# Changing side chains on a minibinder for a Velvet domain-containing protein

The target is a Velvet domain-containing protein from Mortierellaceae.

Target sequence: MTNSYDHPGRTYELSMEQDPIHARMCGFGEKDRRPIDPPPIVRLTVREADGTPVDLNIPGSVNVSRCMVMADIYSADQQTPCALVANPSTTTQVPAAASAVQTIGDSTMSVLNLAVPTPVASRNLTGSTGASGDLLRDLAGNLGIFFAFPDLSVRTEGTYTLKFSFTMLPEPPMMTSSVYATIFSQPFEIYPAKRFPGMNKSTALSKKLFDQGVRIPLRKETRVGRAKQLVQTEIDPDEEGEKDED

Starting binder sequence: MSPAEREYLAYLYRLRANARAALAAEPGNDDIQLRLAFHESMVKHFKRYIARAAREGTPNDESFLQFLYL

The predicted pose of the binder on its target:
């Protein structure tokens, strides 16, 4: 059995079919119910060496089951990774508070290990940051290879972009993985609860993929930006936007 | 899970272990962090494939070869 169906000369391109717009920050608790709205959707285009698209109507033309896209979070200008954030609820224990001046006989390692308090870093982007590829039809009815991210959340407020990286499951005995394509999303905003404008109704594309079996939560009603209207004159108790937590 | 699927999962675990060791040697290296994230997701992805294949009743070794080499 040949171990590889190698297609040298193929090129890979990612496109954003659905960019993130906003989300409510999820903070450092264990609840990650603040998914990015709308869920980002990425498409993979595979081209033969001569530049023509691979005909996805031919079964097995692309091994979609090996296709994966990973998400990571960057600054709005795409220049700075924002993958790690300090968790304010954690600290290192500092037994002697940076007293590194003394050599203690059998306790030399404790003196050498003294450090200033350092917050423990946490992943800023949470949820399922890796997505499997699905062969699905777009709104026009054309086959495509799609990657949906329905449960991504961001811990801290800010303006960010998402970087998506396409890879394929490796074949033994390879010990490395390759990134074949990347793309950045448009900038999107993560709000604290009090300033979050609300979730929009699901897009047509989200509904189209849902109808084909993709696990994307659907929302039929747009939440208009009442919080923005109230912020100018009085403190809206944004805790009311959490009415399902009663 | 078929013997071939078990062997491939073990291979993915080794890739993950190697990435974890590399990150421990260079904490904060963004490229190594990305590599580890890929390998973590590869394990999840393959387990999801196995679970789907088991639900659909597909012969495991033949389906795995199609998964790997198609």
């Amino acid at each position: 059995m040949t171990n590889s169906y190698d297609h040298p000369g193929r090129t890979y391109e990612l496109s954003m079919e659905q960019d993130p717009i906003h989300a409510r920050m999820c903070g450092f608790g264990e609840k990650d119910r603040r998914p990015i709205d709308p869920p980002p959707i990425v498409r993979l285009t595979v081209r033969e060496a001569d530049g023509t698209p691979v005909d996805l109507n031919i079964p097995g033309s692309v091994n979609v089951s090996r296709c994966m896209v990973m998400a990571d979070i960057y600054s709005a200008d795409q220049q700075t990774p924002c993958a790690l954030v300090a968790n304010p609820s954690t600290t290192t224990q500092v037994p002697a508070a940076a007293s590194a001046v003394q050599t203690i006989g059998d306790s030399t390692m404790s003196v050498l290990n003294l450090a200033v308090p350092t917050p423990v870093a946490s992943r800023n982007l949470t949820g399922s940051t890796g997505a499997s590829g699905d062969l699905l039809r777009d709104l026009a009815g054309n086959l495509g290879i799609f990657f949906a991210f329905p449960d991504l959340s961001v811990r801290t407020e800010g303006t960010y972009t998402l970087k998506f990286s396409f890879t394929m499951l490796p074949e033994p005995p390879m010990m490395t993985s390759s990134v074949y394509a990347t793309i950045f999303s448009q900038p999107f905003e993560i709000y604290p609860a009090k300033r979050f404008p609300g979730m929009n109704k699901s897009t047509a594309l989200s509904k189209k993929l849902f109808d084909q079996g993709v696990r994307i939560p659907l929302r039929k009603e747009t939440r208009v930006g009442r919080a923005k209207q109230l912020v100018q004159t009085e403190i809206d108790p944004d805790e009311e936007g959490e009415k399902d937590e009663d | 899970m078929s013997p071939a699927e078990r062997e491939y999962l073990a291979y993915l675990y080794r890739l993950r272990a190697n990435a974890r060791a590399a990150l421990a040697a260079e904490p904060g290296n963004d490229d190594i962090q990305l590599r580890l994230a890929f390998h973590e997701s590869m394990v999840k992805h393959f387990k999801r494939y196995i679970a789907r294949a088991a639900r659909e009743g597909t012969p495991n070794d033949e389906s795995f070869l199609q998964f790997l080499y198609l």

Every structure and effect here is computed rather than measured, based on how a prediction model builds and rates the interface.

## Round 1: Tyr8Trp/His45Gln/Tyr69Phe

In the starting binder, Tyr8 on helix 1 hydrogen-bonds to the backbone of target Pro170. His45 on helix 2 hydrogen-bonds to target Ser65 and Ser132, and Tyr69 on helix 3 rests against target Glu171.

Predicted affinity falls sharply, so the start remains the parent sequence. The variant cannot be placed reliably on the target. Disrupted hydrogen bonds are a plausible cause, but no single change can be blamed.

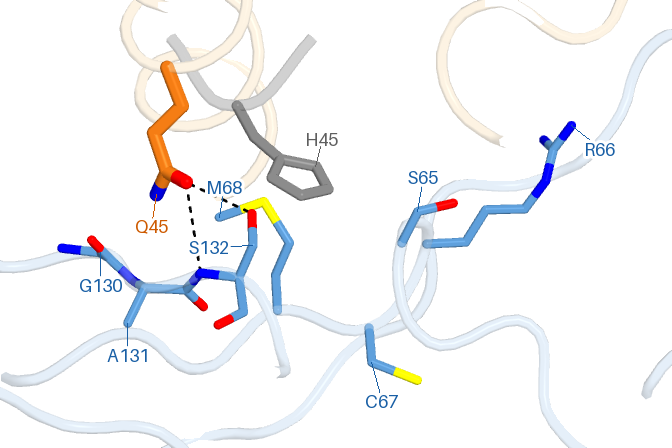
His45Gln, with the old side chain in gray, the new one in orange, and target residues including Ser65, Met68 and Ser132 in blue. Only one of the repeated predictions is pictured each time, with dashes for its possible hydrogen bonds; the discussion ignores those that don't recur across predictions.

## Round 2: Phe67Gly

Phe67 on helix 3 lies against target Ser65 and Leu169, and its backbone hydrogen-bonds to target Asn63.

Computed binding holds about level, and the change is not kept. Glycine makes no lasting contact, but the binder shifts and its Phe64 meets target Ser65, Arg66 and Leu169. One ring may be standing in for the other.

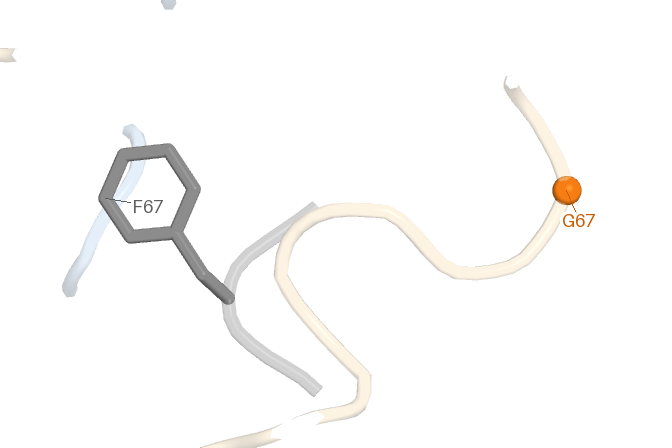
Phe67Gly, with the old binder overlaid on the new pose and no target residue near enough to draw.

## Round 3: Phe38Ile

Phe38 on helix 2 touches Met70, Ser165 and Thr167 on the target's strands, plus Val179 in a target loop.

Predicted affinity rises substantially, and Ile38 enters the parent sequence. Isoleucine keeps the contacts with Met70 and Thr167, while the backbone hydrogen bond of binder Phe67 moves from target Asn63 to Ser65. An aliphatic side chain probably settles against these strands more easily than a broad, rigid ring.

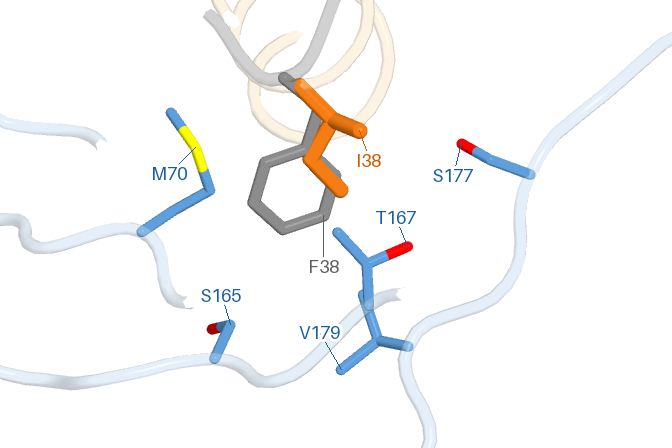
Phe38Ile beside target Met70, Ser165, Thr167, Ser177 and Val179.

## Round 4: Tyr69Glu

In this parent sequence, Tyr69 leans on target Glu171 and hydrogen-bonds to it, while its backbone bonds to target Asn63.

The change makes little difference to predicted binding, so tyrosine stays. Glutamate finds no stable partner, perhaps because Glu171 is also negative. The binder shifts and again brings Phe64 against target Ser65 and Arg66, which may offset the loss.

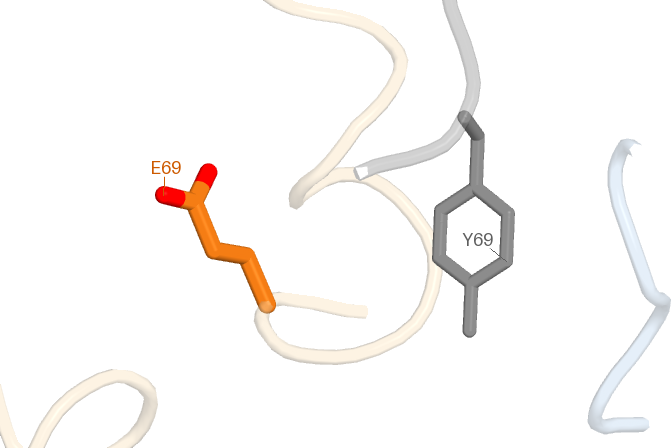
Tyr69Glu, with the old binder superimposed on the new pose and no target residue within drawing range.

## Round 5: Ser41Phe

Ser41, a small polar residue on helix 2, touches only target Met70.

Computed binding goes up, and Phe41 is carried forward. The ring spans target Met68, Met70, Gly130 and Ala131. Glycine and alanine leave room on a strand surface and methionines mold around rings, so the gain likely comes from covering a nonpolar patch that serine cannot fill.

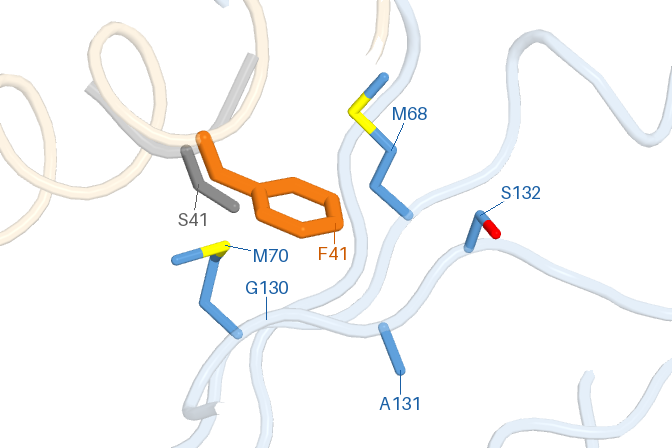
Ser41Phe among target Met68, Met70, Gly130, Ala131 and Ser132.

## Round 6: Met42Ser

From helix 2, Met42 reaches target Met68, Thr167, Leu169, Pro170 and Ser177.

Predicted affinity is essentially unchanged, and the parent sequence stays as it is. Serine only grazes Met68, Leu169 and Pro170. However, binder Leu12 and Leu15 now meet target Pro170, and binder His45 meets target Leu169, so neighbors appear to compensate.

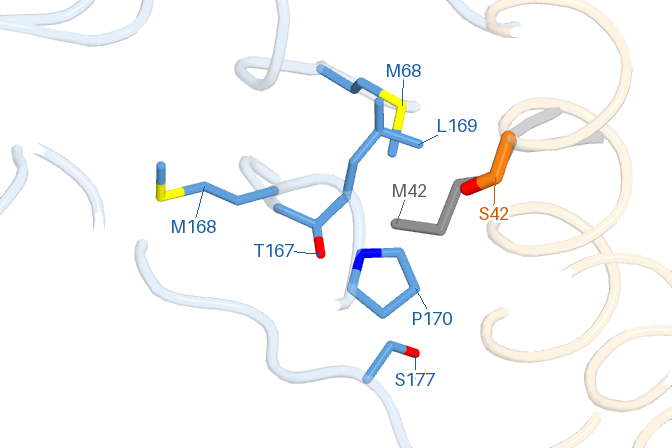
Met42Ser near target Met68, Thr167, Leu169, Pro170 and Ser177.

## Round 7: Met42Ser/Phe67Trp/Leu70Gly

Met42Ser now comes with two changes near the binder's C-terminus. Phe67 sits against target Ser65 and Leu169, while the terminal Leu70 just brushes target Gly60 and Asn63.

The combination is predicted to strengthen binding, and all three changes join the parent sequence. Trp67 keeps the phenylalanine's contacts and adds a hydrogen bond to Ser65, while Ser42 and Gly70 hardly reach the target. Tryptophan's ring NH offers a tempting explanation, but Trp67 is not tested alone, so the credit belongs to the set.

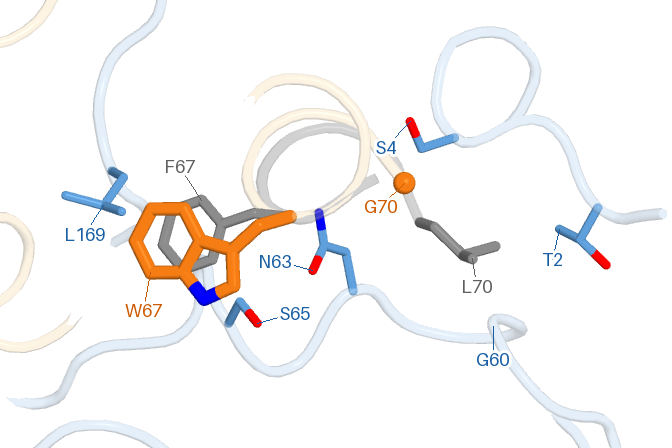
Phe67Trp and Leu70Gly with target Thr2, Ser4, Gly60, Asn63, Ser65 and Leu169.

## Round 8: Arg48Asn

Arg48 on helix 2 has no consistent contact with the target.

Computed binding stays about the same, and arginine is retained. Asparagine finds no partner either, suggesting that the lost length and charge matter little here.

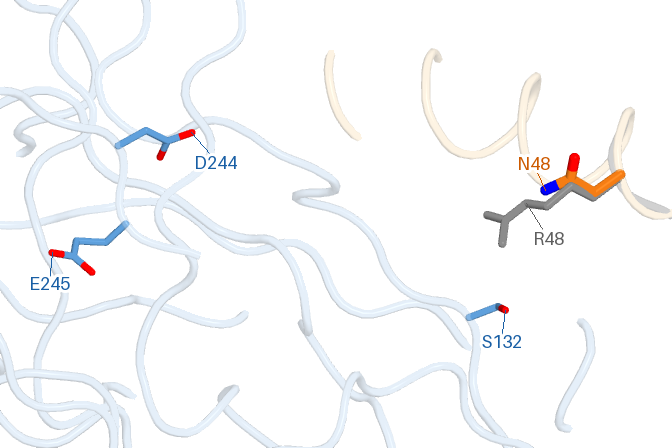
Arg48Asn with target Ser132, Asp244 and Glu245.

## Round 9: Leu34Tyr

Leu34 on helix 2 nestles against target Met70 and Ser165.

Predicted affinity falls, so leucine stays. Tyrosine touches both residues and even adds hydrogen bonds to Ser165 and the Met70 backbone, but binder Ile38 loses its contact with Met70. The larger ring may disturb neighboring packing that is worth more than the new bonds.

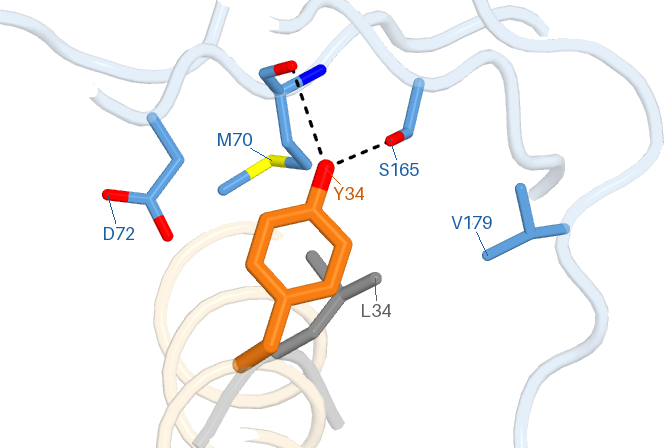
Leu34Tyr beside target Met70, Asp72, Ser165 and Val179.

## Round 10: Ile38Phe

Ile38 now contacts target Met70, Thr167 and Ser177. This change restores the starting residue alongside the binder's newer Phe41 and Ser42.

Computed binding goes down, and Ile38 is kept. Phenylalanine retains those partners and adds target Met68 and Pro170, so lost contacts do not explain the result. As in round 3, the ring's shape seems the poorer fit.

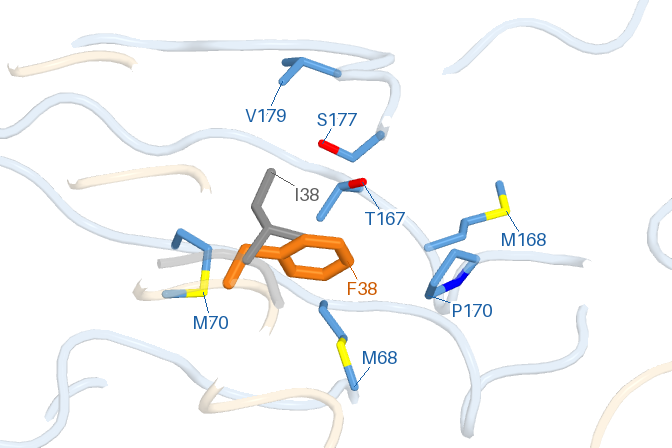
Ile38Phe among target Met68, Met70, Thr167, Pro170 and Ser177.

## Round 11: Lys47Arg

Lys47 on helix 2 has no regular partner on the target.

Swapping one positive residue for another leaves predicted affinity level, and lysine remains. Arginine also makes no lasting contact, which probably explains the indifference.

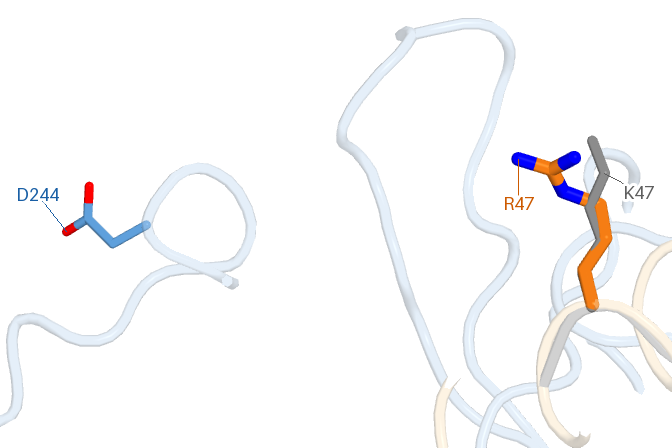
Lys47Arg with target Asp244.

## Round 12: Tyr11Arg/Phe41Ser/Ala51Tyr

Tyr11 on helix 1 lies along target Pro170, Glu171, Pro172 and Met174, hydrogen-bonding to the backbones of Glu171 and Met174. On helix 2, Phe41 covers the patch around target Met68, while Ala51 makes no persistent contact.

These changes are predicted to weaken binding greatly, and none is kept. Arg11 gives up the tyrosine's contacts for target Met175 and a hydrogen bond to the backbone of target Pro173. Ser41 reaches only target Met70, and Tyr51 stays unengaged. Round 5 suggests that losing Phe41 is part of the cost. Losing Tyr11 probably adds to it, though its share cannot be separated.

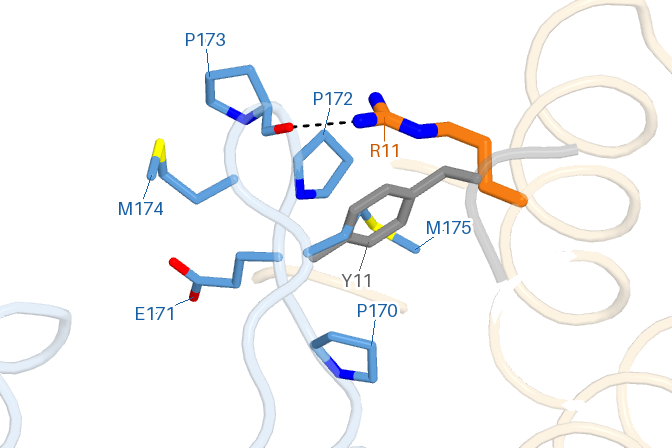
Tyr11Arg beside the target loop from Pro170 to Met175.

## Round 13: Ala51Ile

Ala51 sits late in helix 2, with no firm hold on the target.

Computed binding barely moves, and alanine stays. The bulkier isoleucine gains no stable contact, so this position likely lies outside the useful interface.

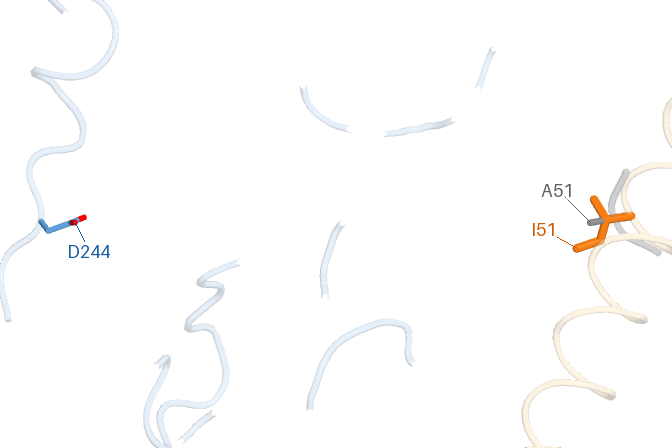
Ala51Ile with target Asp244.

## Round 14: Ile38Met

The branched Ile38, against target Met70, Thr167 and Ser177, gives way to a longer, unbranched side chain.

Predicted affinity is about equal, and the parent sequence keeps isoleucine. Methionine holds the same partners and also reaches target Val179. Its flexibility may let it adapt where phenylalanine cannot, which fits a preference for aliphatic side chains here.

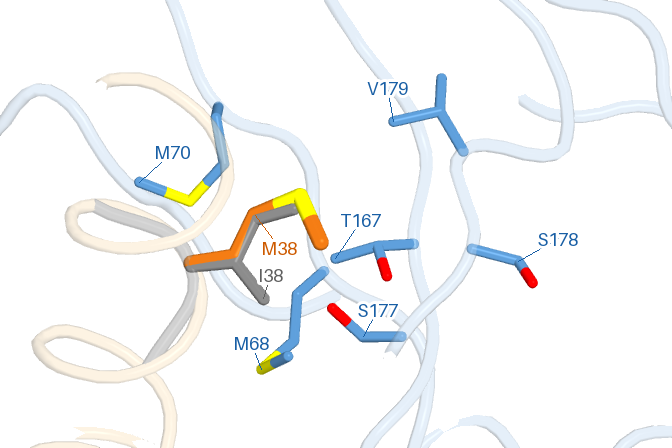
Ile38Met near target Met68, Met70, Thr167, Ser177 and Val179.

## Round 15: Asp30Val

Asp30, early in helix 2, touches Pro81 in a target loop.

There is no clear effect on computed binding, so aspartate remains. Valine touches the same proline, suggesting that this contact does not depend on charge.

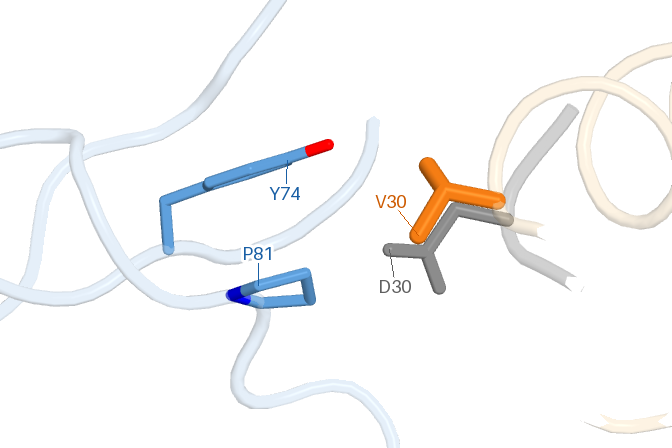
Asp30Val beside target Tyr74 and Pro81.

## Round 16: Leu15Met

Leu15 on helix 1 rests against target Pro170 and Met175.

Predicted affinity holds steady, and leucine is retained. Methionine keeps both contacts and adds target Thr176, while binder His39 gains a hydrogen bond to target Ser177. These extras bring no clear benefit, perhaps because leucine already covers the nonpolar surface that matters.

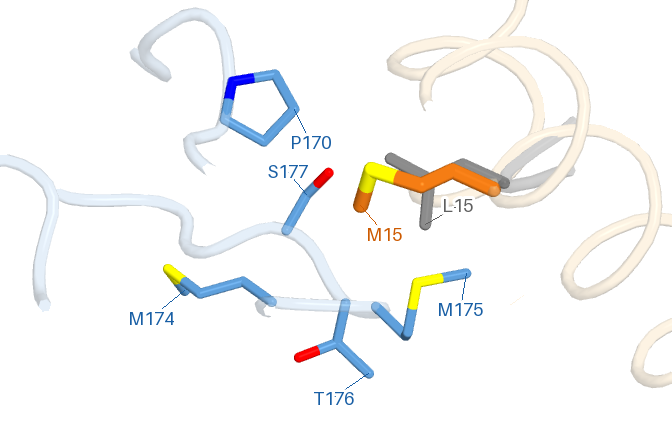
Leu15Met with target Pro170, Met174, Met175, Thr176 and Ser177.

## The final design: Phe38Ile/Ser41Phe/Met42Ser/Phe67Trp/Leu70Gly

The best design in the series is the parent sequence from round 7, whose predicted binding is far stronger than that of the start.

Final binder sequence: MSPAEREYLAYLYRLRANARAALAAEPGNDDIQLRLAIHEFSVKHFKRYIARAAREGTPNDESFLQWLYG

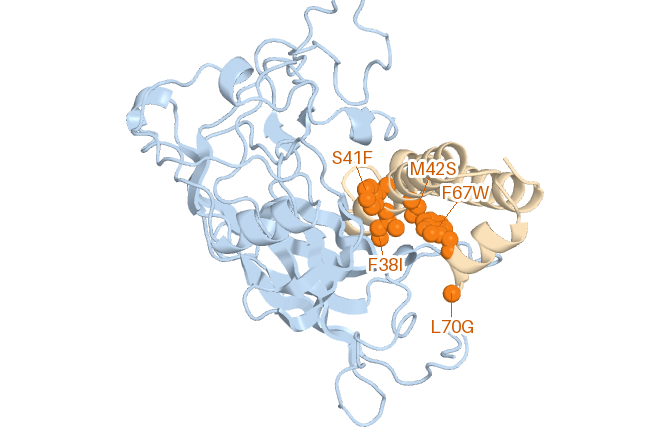
The final complex, with the target in pale blue, the binder in pale orange and side chains that differ from the start as orange spheres.

## What this target wants from a binder

The predictions favor a nonpolar face on helix 2 against the target's strands around Met68 and Met70. The clearest preferences are phenylalanine over serine at binder position 41, an aliphatic isoleucine or methionine at 38, and leucine over tyrosine at 34. Position 42 can be small.

On helix 1, the favored designs keep Tyr8 and Tyr11, whose rings lie on the target's proline-rich loop and hydrogen-bond to its backbone, supported by leucine or methionine at 15. They also keep His45 on helix 2, bonded to the backbone of target Ser65. The two tyrosines and the histidine are changed only in groups, so their individual importance is inferred. On helix 3, Trp67 against target Ser65 and Leu169 is favored together with Ser42 and Gly70, although this end of the binder tolerates losing a ring at 67 or 69.

The predictions argue against aromatic rings at 34 and 38, even when they add contacts, and against replacing several interface aromatics at once. The single changes tried at binder positions 30, 47, 48 and 51 offer no clear computed gain.